Q: The target is DNA repair protein RecO from a Verrucomicrobiota bacterium: METSAAILLRKRKFSDTSLIVSWCTESLGCVQTMAKGARRPKSPFGGKLDLFFEAEISIVLSRKSDLHTLTEVVLKNPFPGIRTNYLRTQTAAYFVELIELCTERDHREPELFGLLRRAFGYLDVNNPTPRVVAHFETELARIAGVHDQRRLKADPAFALGNLFGRLPLSRTPLLKTLAREAKEISK

The starting minibinder is: MRISEEQARSILEFVIILLDRYFDLDPREKEEIRRRAREAWRASGGGDASLFLEAIRKAIDEIAARDPDQKEDFLRYARSFFEQYREYLR

The two are predicted to dock like this:
């Protein structure tokens, strides 16, 4: 049985009684878990499984597949402020898309959890800005192996696009909205 | 209500990214939502939010019918979006 800090990245119905939950974990990389009974009225995980929640999770690793068994969840931080503003929500979701894209390319770095957690801590109490997004992108590119600090600082999105072969389609509309909001606040 | 093409794209991608988190959309499903929303946008002559937002609402309803519990969780995150556009989502 393994225990780790984790952030919930996605959840979906597996059956009438169970969920499959994806996590970014501090010690185990990104993993998928079966949350047996999670959909029952008397769920053992009641109130602890939703998007972006930080928890300490316990899992039993499967010997035969990449789908593990979730045995315990201790909710640590639901980041309620992310829910209070749709741009915070949209930005948090974009960061999760980037983390998933990074793990698809075999970048399983412990620093990914720390980056995401810090970003969610920020979004819990602050509205996002283009600078906040650029900072996350710069740090992600560094963690993923881009070492040229001047190129990272100049255009972190270009560095990520080269690494991943693409960027999420959600990026450009998000950044344009964030730039518009930043101008409105400064006036 | 009028909204810019940029605002429409932002709304559309917010809805798609959040739906994907709860319903695990494949690329074809995401593109179908985009296609329907773009058609509604063009049908309005570009700028009338009501047809566009209605197309998005219908897409949400169709996907969310798969799992009412997940729909409720999705809406909890989408609440501030709906507050901002409340006049157009009645």
């Amino acid at each position: 049985m393994e225990t780790s800090a984790a952030i919930l990245l996605r959840k979906r119905k597996f059956s009438d009684t169970s969920l499959i939950v994806s996590w970014c974990t501090e010690s185990l990389g990104c993993v998928q878990t079966m949350a047996k009974g999670a959909r029952r009225p008397k769920s053992p995980f009641g109130g602890k499984l939703d998007l972006f929640f930080e928890a300490e999770i316990s899992i039993v690793l499967s010997r035969k597949s990449d789908l593990h068994t979730l045995t315990e969840v201790v909710l640590k931080n639901p980041f309620p402020g992310i829910r209070t503003n749709y741009l915070r929500t949209q930005t948090a979701a974009y960061f999760v898309e980037l983390i998933e894209l990074c793990t698809e390319r075999d970048h399983r770095e412990p620093e990914l959890f720390g980056l995401l957690r810090r970003a969610f801590g920020y979004l819990d109490v602050n509205n996002p800005t283009p600078r906040v997004v650029a900072h996350f992108e710069t740090e992600l590119a560094r963690i993923a192996g881009v070492h040229d600090q001047r190129r990272l600082k100049a255009d972190p999105a270009f560095a990520l696009g080269n690494l991943f072969g693409r960027l999420p389609l959600s990026r450009t509309p998000l950044l344009k909205t964030l730039a518009r909001e930043a101008k409105e606040i400064s006036k | 209500m009028r909204i810019s093409e940029e605002q429409a794209r932002s709304i559309l991608e917010f809805v798609i990214i959040l739906l994907d988190r709860y319903f695990d959309l494949d690329p074809r499903e995401k593109e179908e939502i985009r296609r329907r929303a773009r058609e509604a946008w063009r049908a309005s002559g570009g700028g009338d939010a009501s047809l566009f937002l209605e197309a998005i609402r219908k897409a949400i309803d169709e996907i969310a019918a798969r799992d009412p519990d997940q729909k409720e969780d999705f809406l909890r995150y989408a609440r501030s979006f709906f507050e901002q556009y409340r006049e157009y989502l009645r």

A: All structures and binding outcomes here are computed predictions, not measurements.

Q: Should the binder mutations D20L and Y22K be considered a gain for binding?

A: No, predicted binding falls sharply. In the starting design, our reference, D20 forms a salt bridge with target R10, while Y22 lies against target K11 and L51 and hydrogen-bonds to D50. The variant cannot be placed reliably, so neither mutation can be singled out.

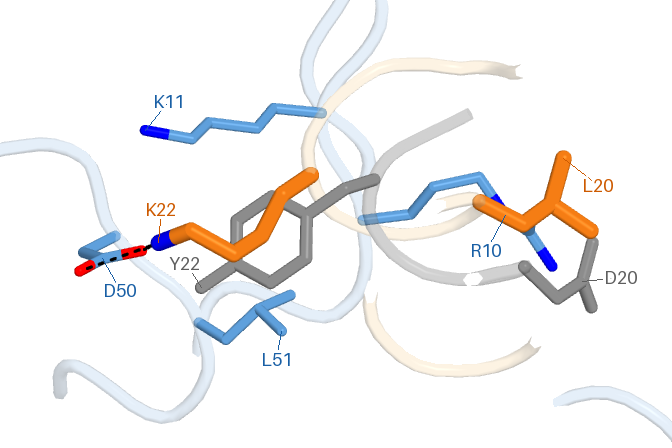
D20L and Y22K near target R10, K11, D50 and L51, with old side chains gray, new ones orange and target residues blue. These views use one predicted model apiece and draw its polar contacts as dashes; the description keeps to bonds found in a majority of the models.

Q: Would E13D with D20P make the binder better?

A: Probably not; it looks unchanged. In helix 1, the shorter D13 still touches target P173 but loses S170. P20 gives up the salt bridge to target R10 yet keeps the backbone hydrogen bond, suggesting that this charge is dispensable.

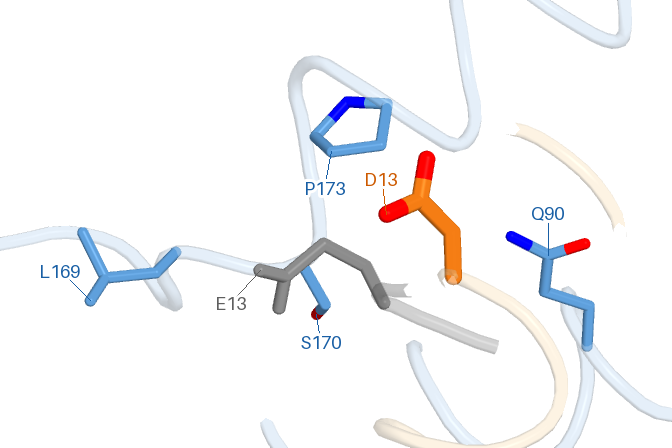
E13D beside target Q90, L169, S170 and P173.

Q: What verdict would you give D24V with Y77D?

A: Unfavourable; predicted binding goes far down. V24, in a loop, loses the salt bridges to target R10 and R12. In helix 4, Y77 nestles among target L51, F52, R83 and T89. D77 pairs with R83 but abandons the rest and sits near the negative D50, plausibly a poor exchange for a ring.

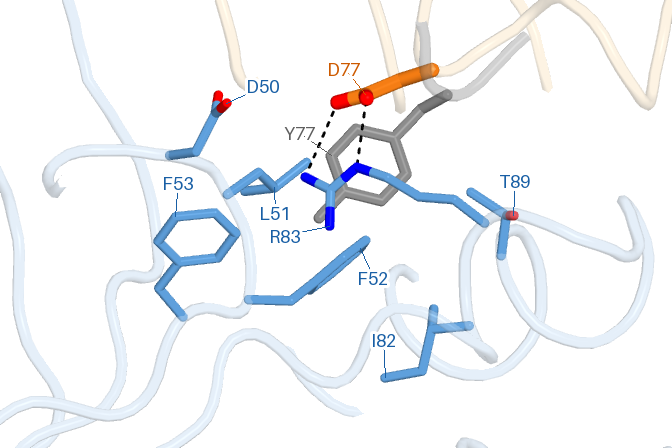
Y77D among target D50, L51, F52, R83 and T89.

Q: Predict the direction in which Q7E with F81M shifts affinity.

A: Upward; affinity likely rises, and this becomes the reference. Q7 only grazes target R180, whereas E7 rests against it, bringing a complementary charge. Flexible M81 keeps the contact with target Y86, which binder Y85 now also touches and hydrogen-bonds to. Either mutation could be responsible.

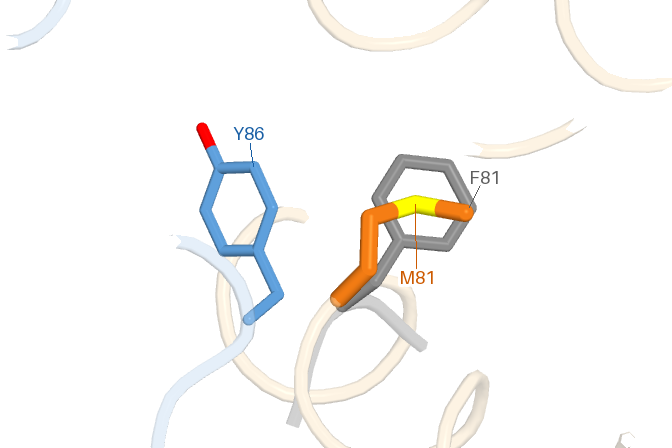
F81M beside target Y86.

Q: Is E13W with Y22K a gain or a loss?

A: Seemingly a large loss in the prediction. W13 adds a contact with target L169. K22 forms a salt bridge with target D50, but loses the ring's packing and puts a positive charge near target K11, which may outweigh it.

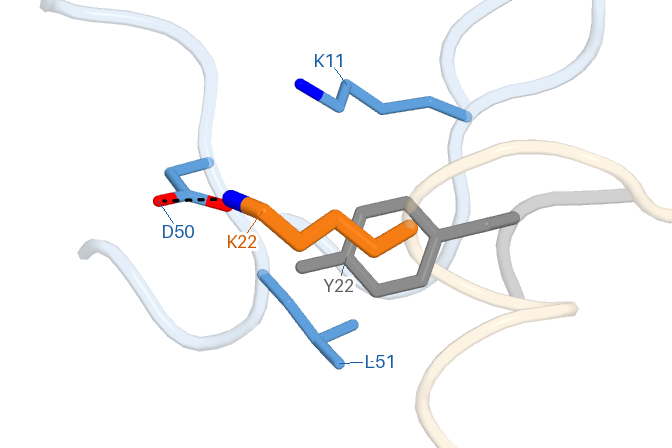
Y22K beside target K11, D50 and L51.

Q: Should Y22K with D73H count as a gain?

A: No, it is predicted to lose heavily. K22 pairs with target D50 and touches L51, but no longer lies against K11. H73 loses the aspartate's salt bridge to that lysine, and the binder shifts position. Releasing target K11 at both positions may be the cost.

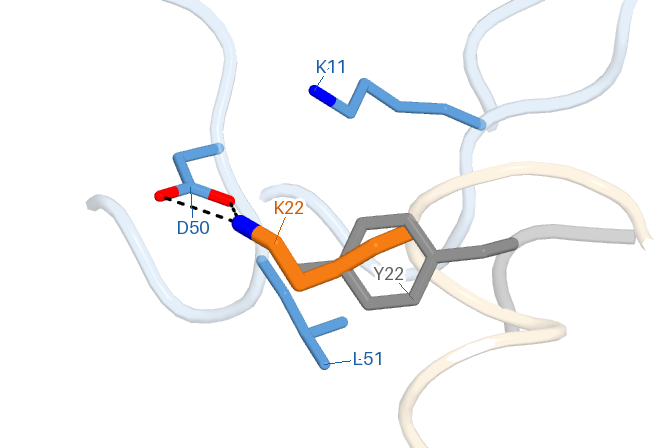
Y22K with target K11, D50 and L51.

Q: Would F14Y with Q70K improve the binder?

A: Probably not; it looks far worse, with no dependable binding arrangement predicted. F14 sits against target Y86, T89 and Q90, where an added hydroxyl may not fit. Q70 hydrogen-bonds to the backbone of target K11, whose charge could repel a lysine.

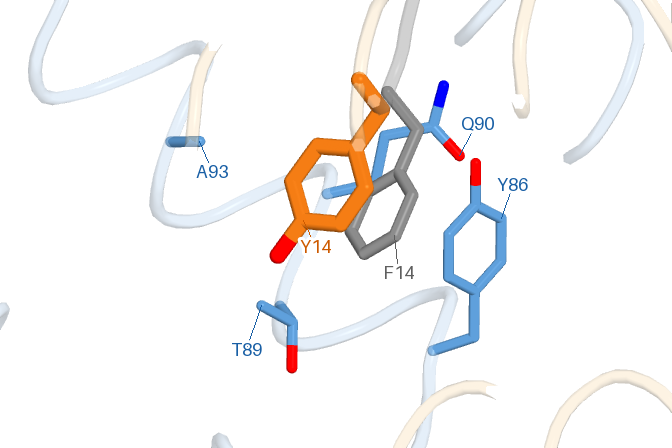
F14Y among target Y86, T89, Q90 and A93.

Q: What is your verdict on Y22L with R34Q?

A: Unfavourable; modelled binding drops steeply. Position 34, in helix 2, only brushes target L169 either way, so suspicion falls on L22. It still touches target K11 and L51 but cannot hydrogen-bond to D50, suggesting that hydrophobic contact alone is insufficient.

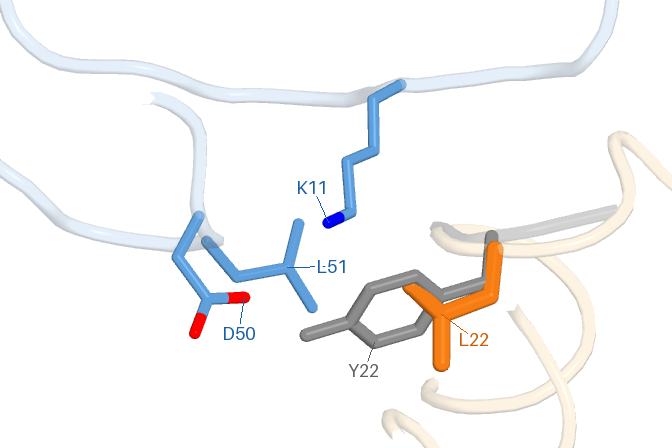
Y22L beside target K11, D50 and L51.

Q: Which way does E7Q with R21H shift affinity?

A: Downward; affinity likely drops greatly, and the model finds no convincing placement. E7Q restores the starting residue near target R180. R21 lies along target L51 and V96, hydrogen-bonds to the L9 backbone and pairs with E100. Histidine, shorter and mostly neutral, probably cannot do all this.

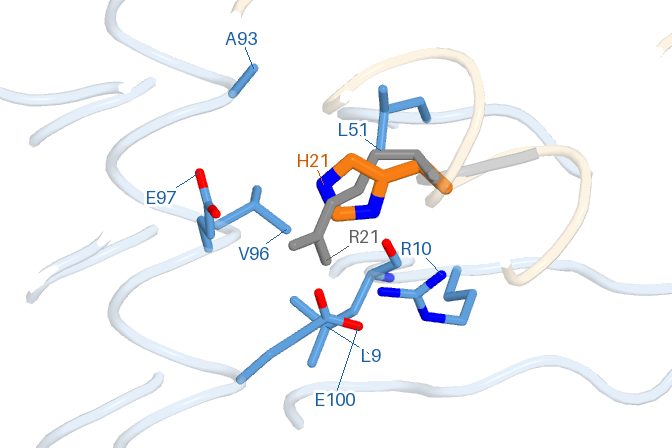
R21H among target L9, R10, L51, V96 and E100.

Q: Is S10N with I17V a gain or a loss?

A: Seemingly a gain, and this prediction makes it the reference. Like serine, N10 hydrogen-bonds to target Q90 and T177, but its amide also reaches the L174 backbone. The smaller V17 keeps the contacts with target A93 and E97. The added hydrogen bond may explain the gain, though neither mutation appears alone.

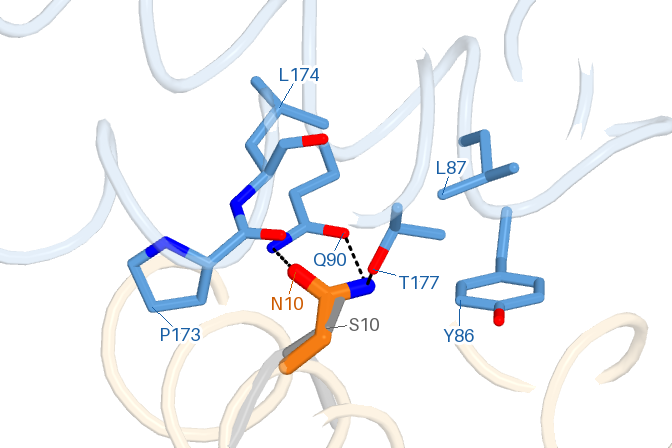
S10N among target Q90, P173, L174 and T177.

Q: Should N10D with E13R be considered a gain?

A: No, predicted binding is much weaker. D10 gains a salt bridge to target R180 but loses the hydrogen bonds to Q90 and L174, plausibly because aspartate lacks the amide's donor group. R13 touches target P173 instead of S170, and binder V17 loses its contacts.

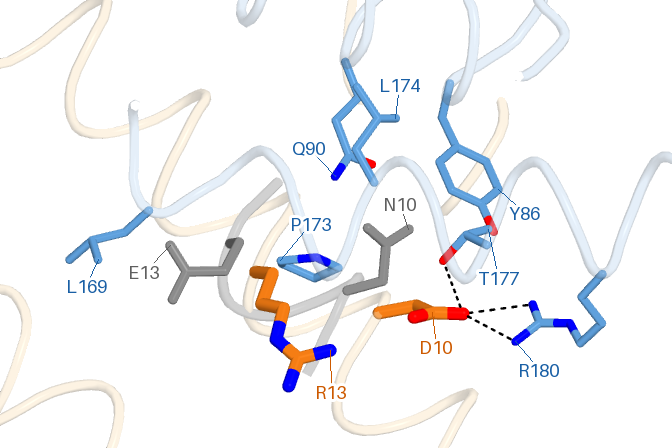
N10D and E13R near target Q90, P173, L174, T177 and R180.

Q: Would R2S with E6D make the binder better?

A: Probably not; predicted binding looks unchanged. Position 2 has no lasting target contact either way. D6 loses its packing against target K176 but keeps the salt bridge, so a shorter acid seems sufficient.

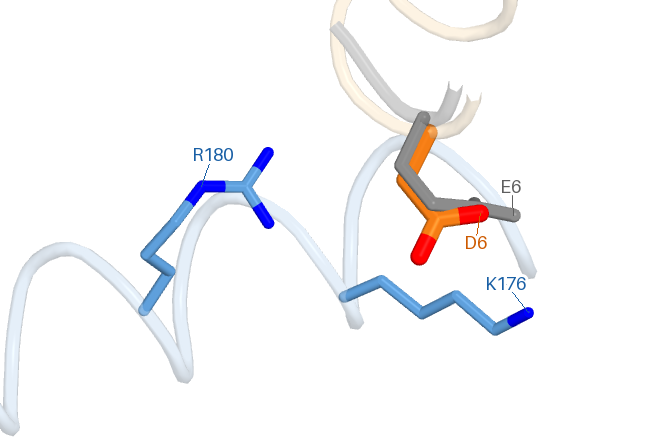
E6D near target K176 and R180.

Q: What verdict would you give E5D with R9E?

A: Neutral; computed binding is flat. Neither residue at position 5 engages the target steadily. E9 leans on target P173 as arginine does, so that contact appears indifferent to charge.

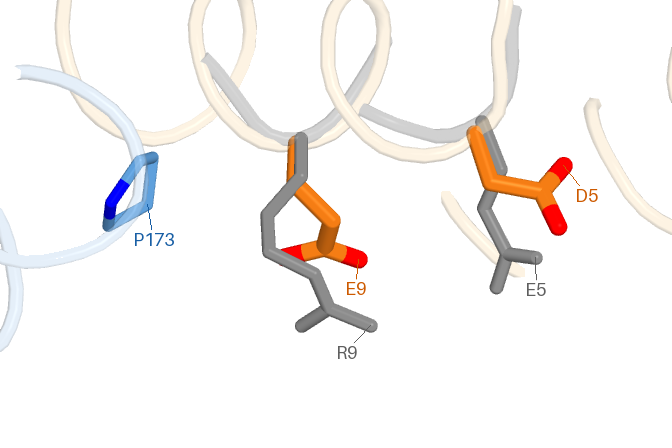
R9E and E5D, with target P173.

Q: Predict how E6D with D24G shifts affinity.

A: In neither direction; affinity is likely unchanged. D6 still pairs with target K176, while G24 loses the salt bridges to target R10 and R12. Their apparent dispensability points to Y77D as the likelier cause of the loss with D24V.

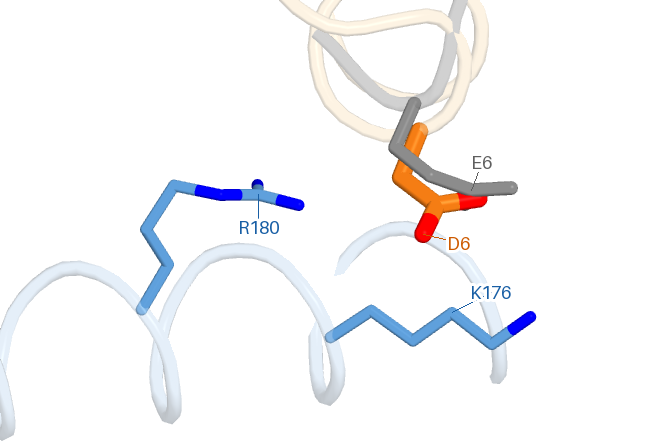
E6D beside target K176 and R180.

Q: Is F14W with V17I a gain or a loss?

A: Seemingly a large loss in predicted binding. I17 restores the starting residue and still touches target A93 and E97. W14 keeps target Q90 but loses Y86 and T89, suggesting that the larger ring fits poorly.

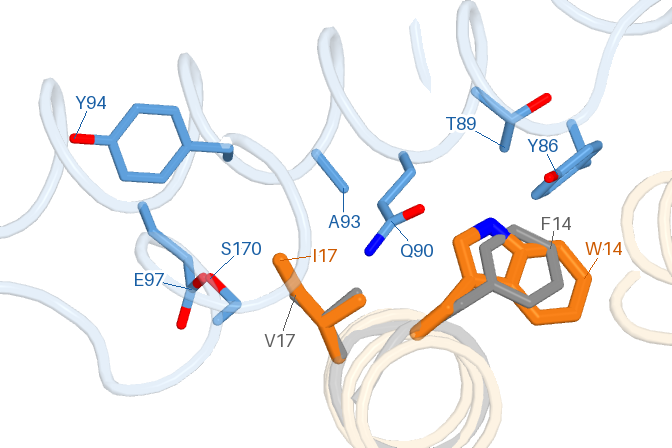
F14W and V17I near target Y86, T89, Q90, A93 and E97.

Q: Should E13W with Y22R count as a gain?

A: No, modelled binding falls a long way. W13 trades target S170 for L169. R22 touches target L51 and pairs with D50, but brings positive charge near K11, and binder Q70 loses its hydrogen bond to that residue's backbone. Arginine seems no substitute for tyrosine, though W13 may contribute.

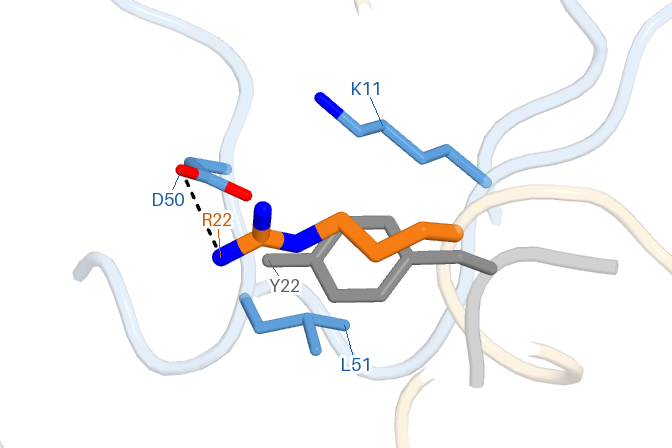
Y22R beside target K11, D50 and L51.

Q: Which design is best overall?

A: The one carrying Q7E, S10N, I17V and F81M, predicted to bind far better than the start, with a confidently modelled interface: MRISEEEARNILEFVIVLLDRYFDLDPREKEEIRRRAREAWRASGGGDASLFLEAIRKAIDEIAARDPDQKEDFLRYARSMFEQYREYLR

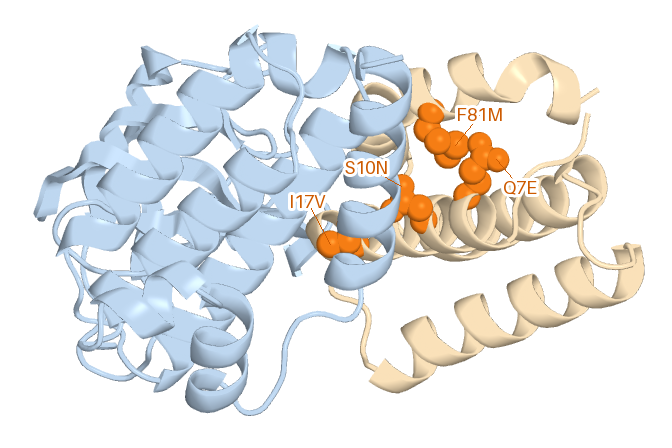
The final complex, with the target pale blue, the binder pale orange and changed side chains as orange spheres.

Q: What does this target want from a binder?

A: Since the mutations come in pairs, preferences at single positions are inferences. The predictions favour binder helices 1 and 4 spanning the target's helices and the strand around K11. In helix 1, they favour a neutral amide at 10 for target Q90, L174 and T177, phenylalanine at 14 against Y86 and T89, and valine at 17 against A93. Arginine at 21 reaches target E100, and tyrosine at 22 combines packing on K11 and L51 with a hydrogen bond to D50.

In helix 4, they favour Q70 and D73 holding target K11, tyrosine at 77 against L51 and F52, and methionine at 81 against Y86. Acids at binder 6 and 7 suit the target's K176 and R180, while binder positions 2, 5, 9, 20 and 24 tolerate some change.

The predictions disfavour enlarging binder F14, shortening R21, replacing Y22, and trading ring packing or well-placed hydrogen bonds for a new salt bridge.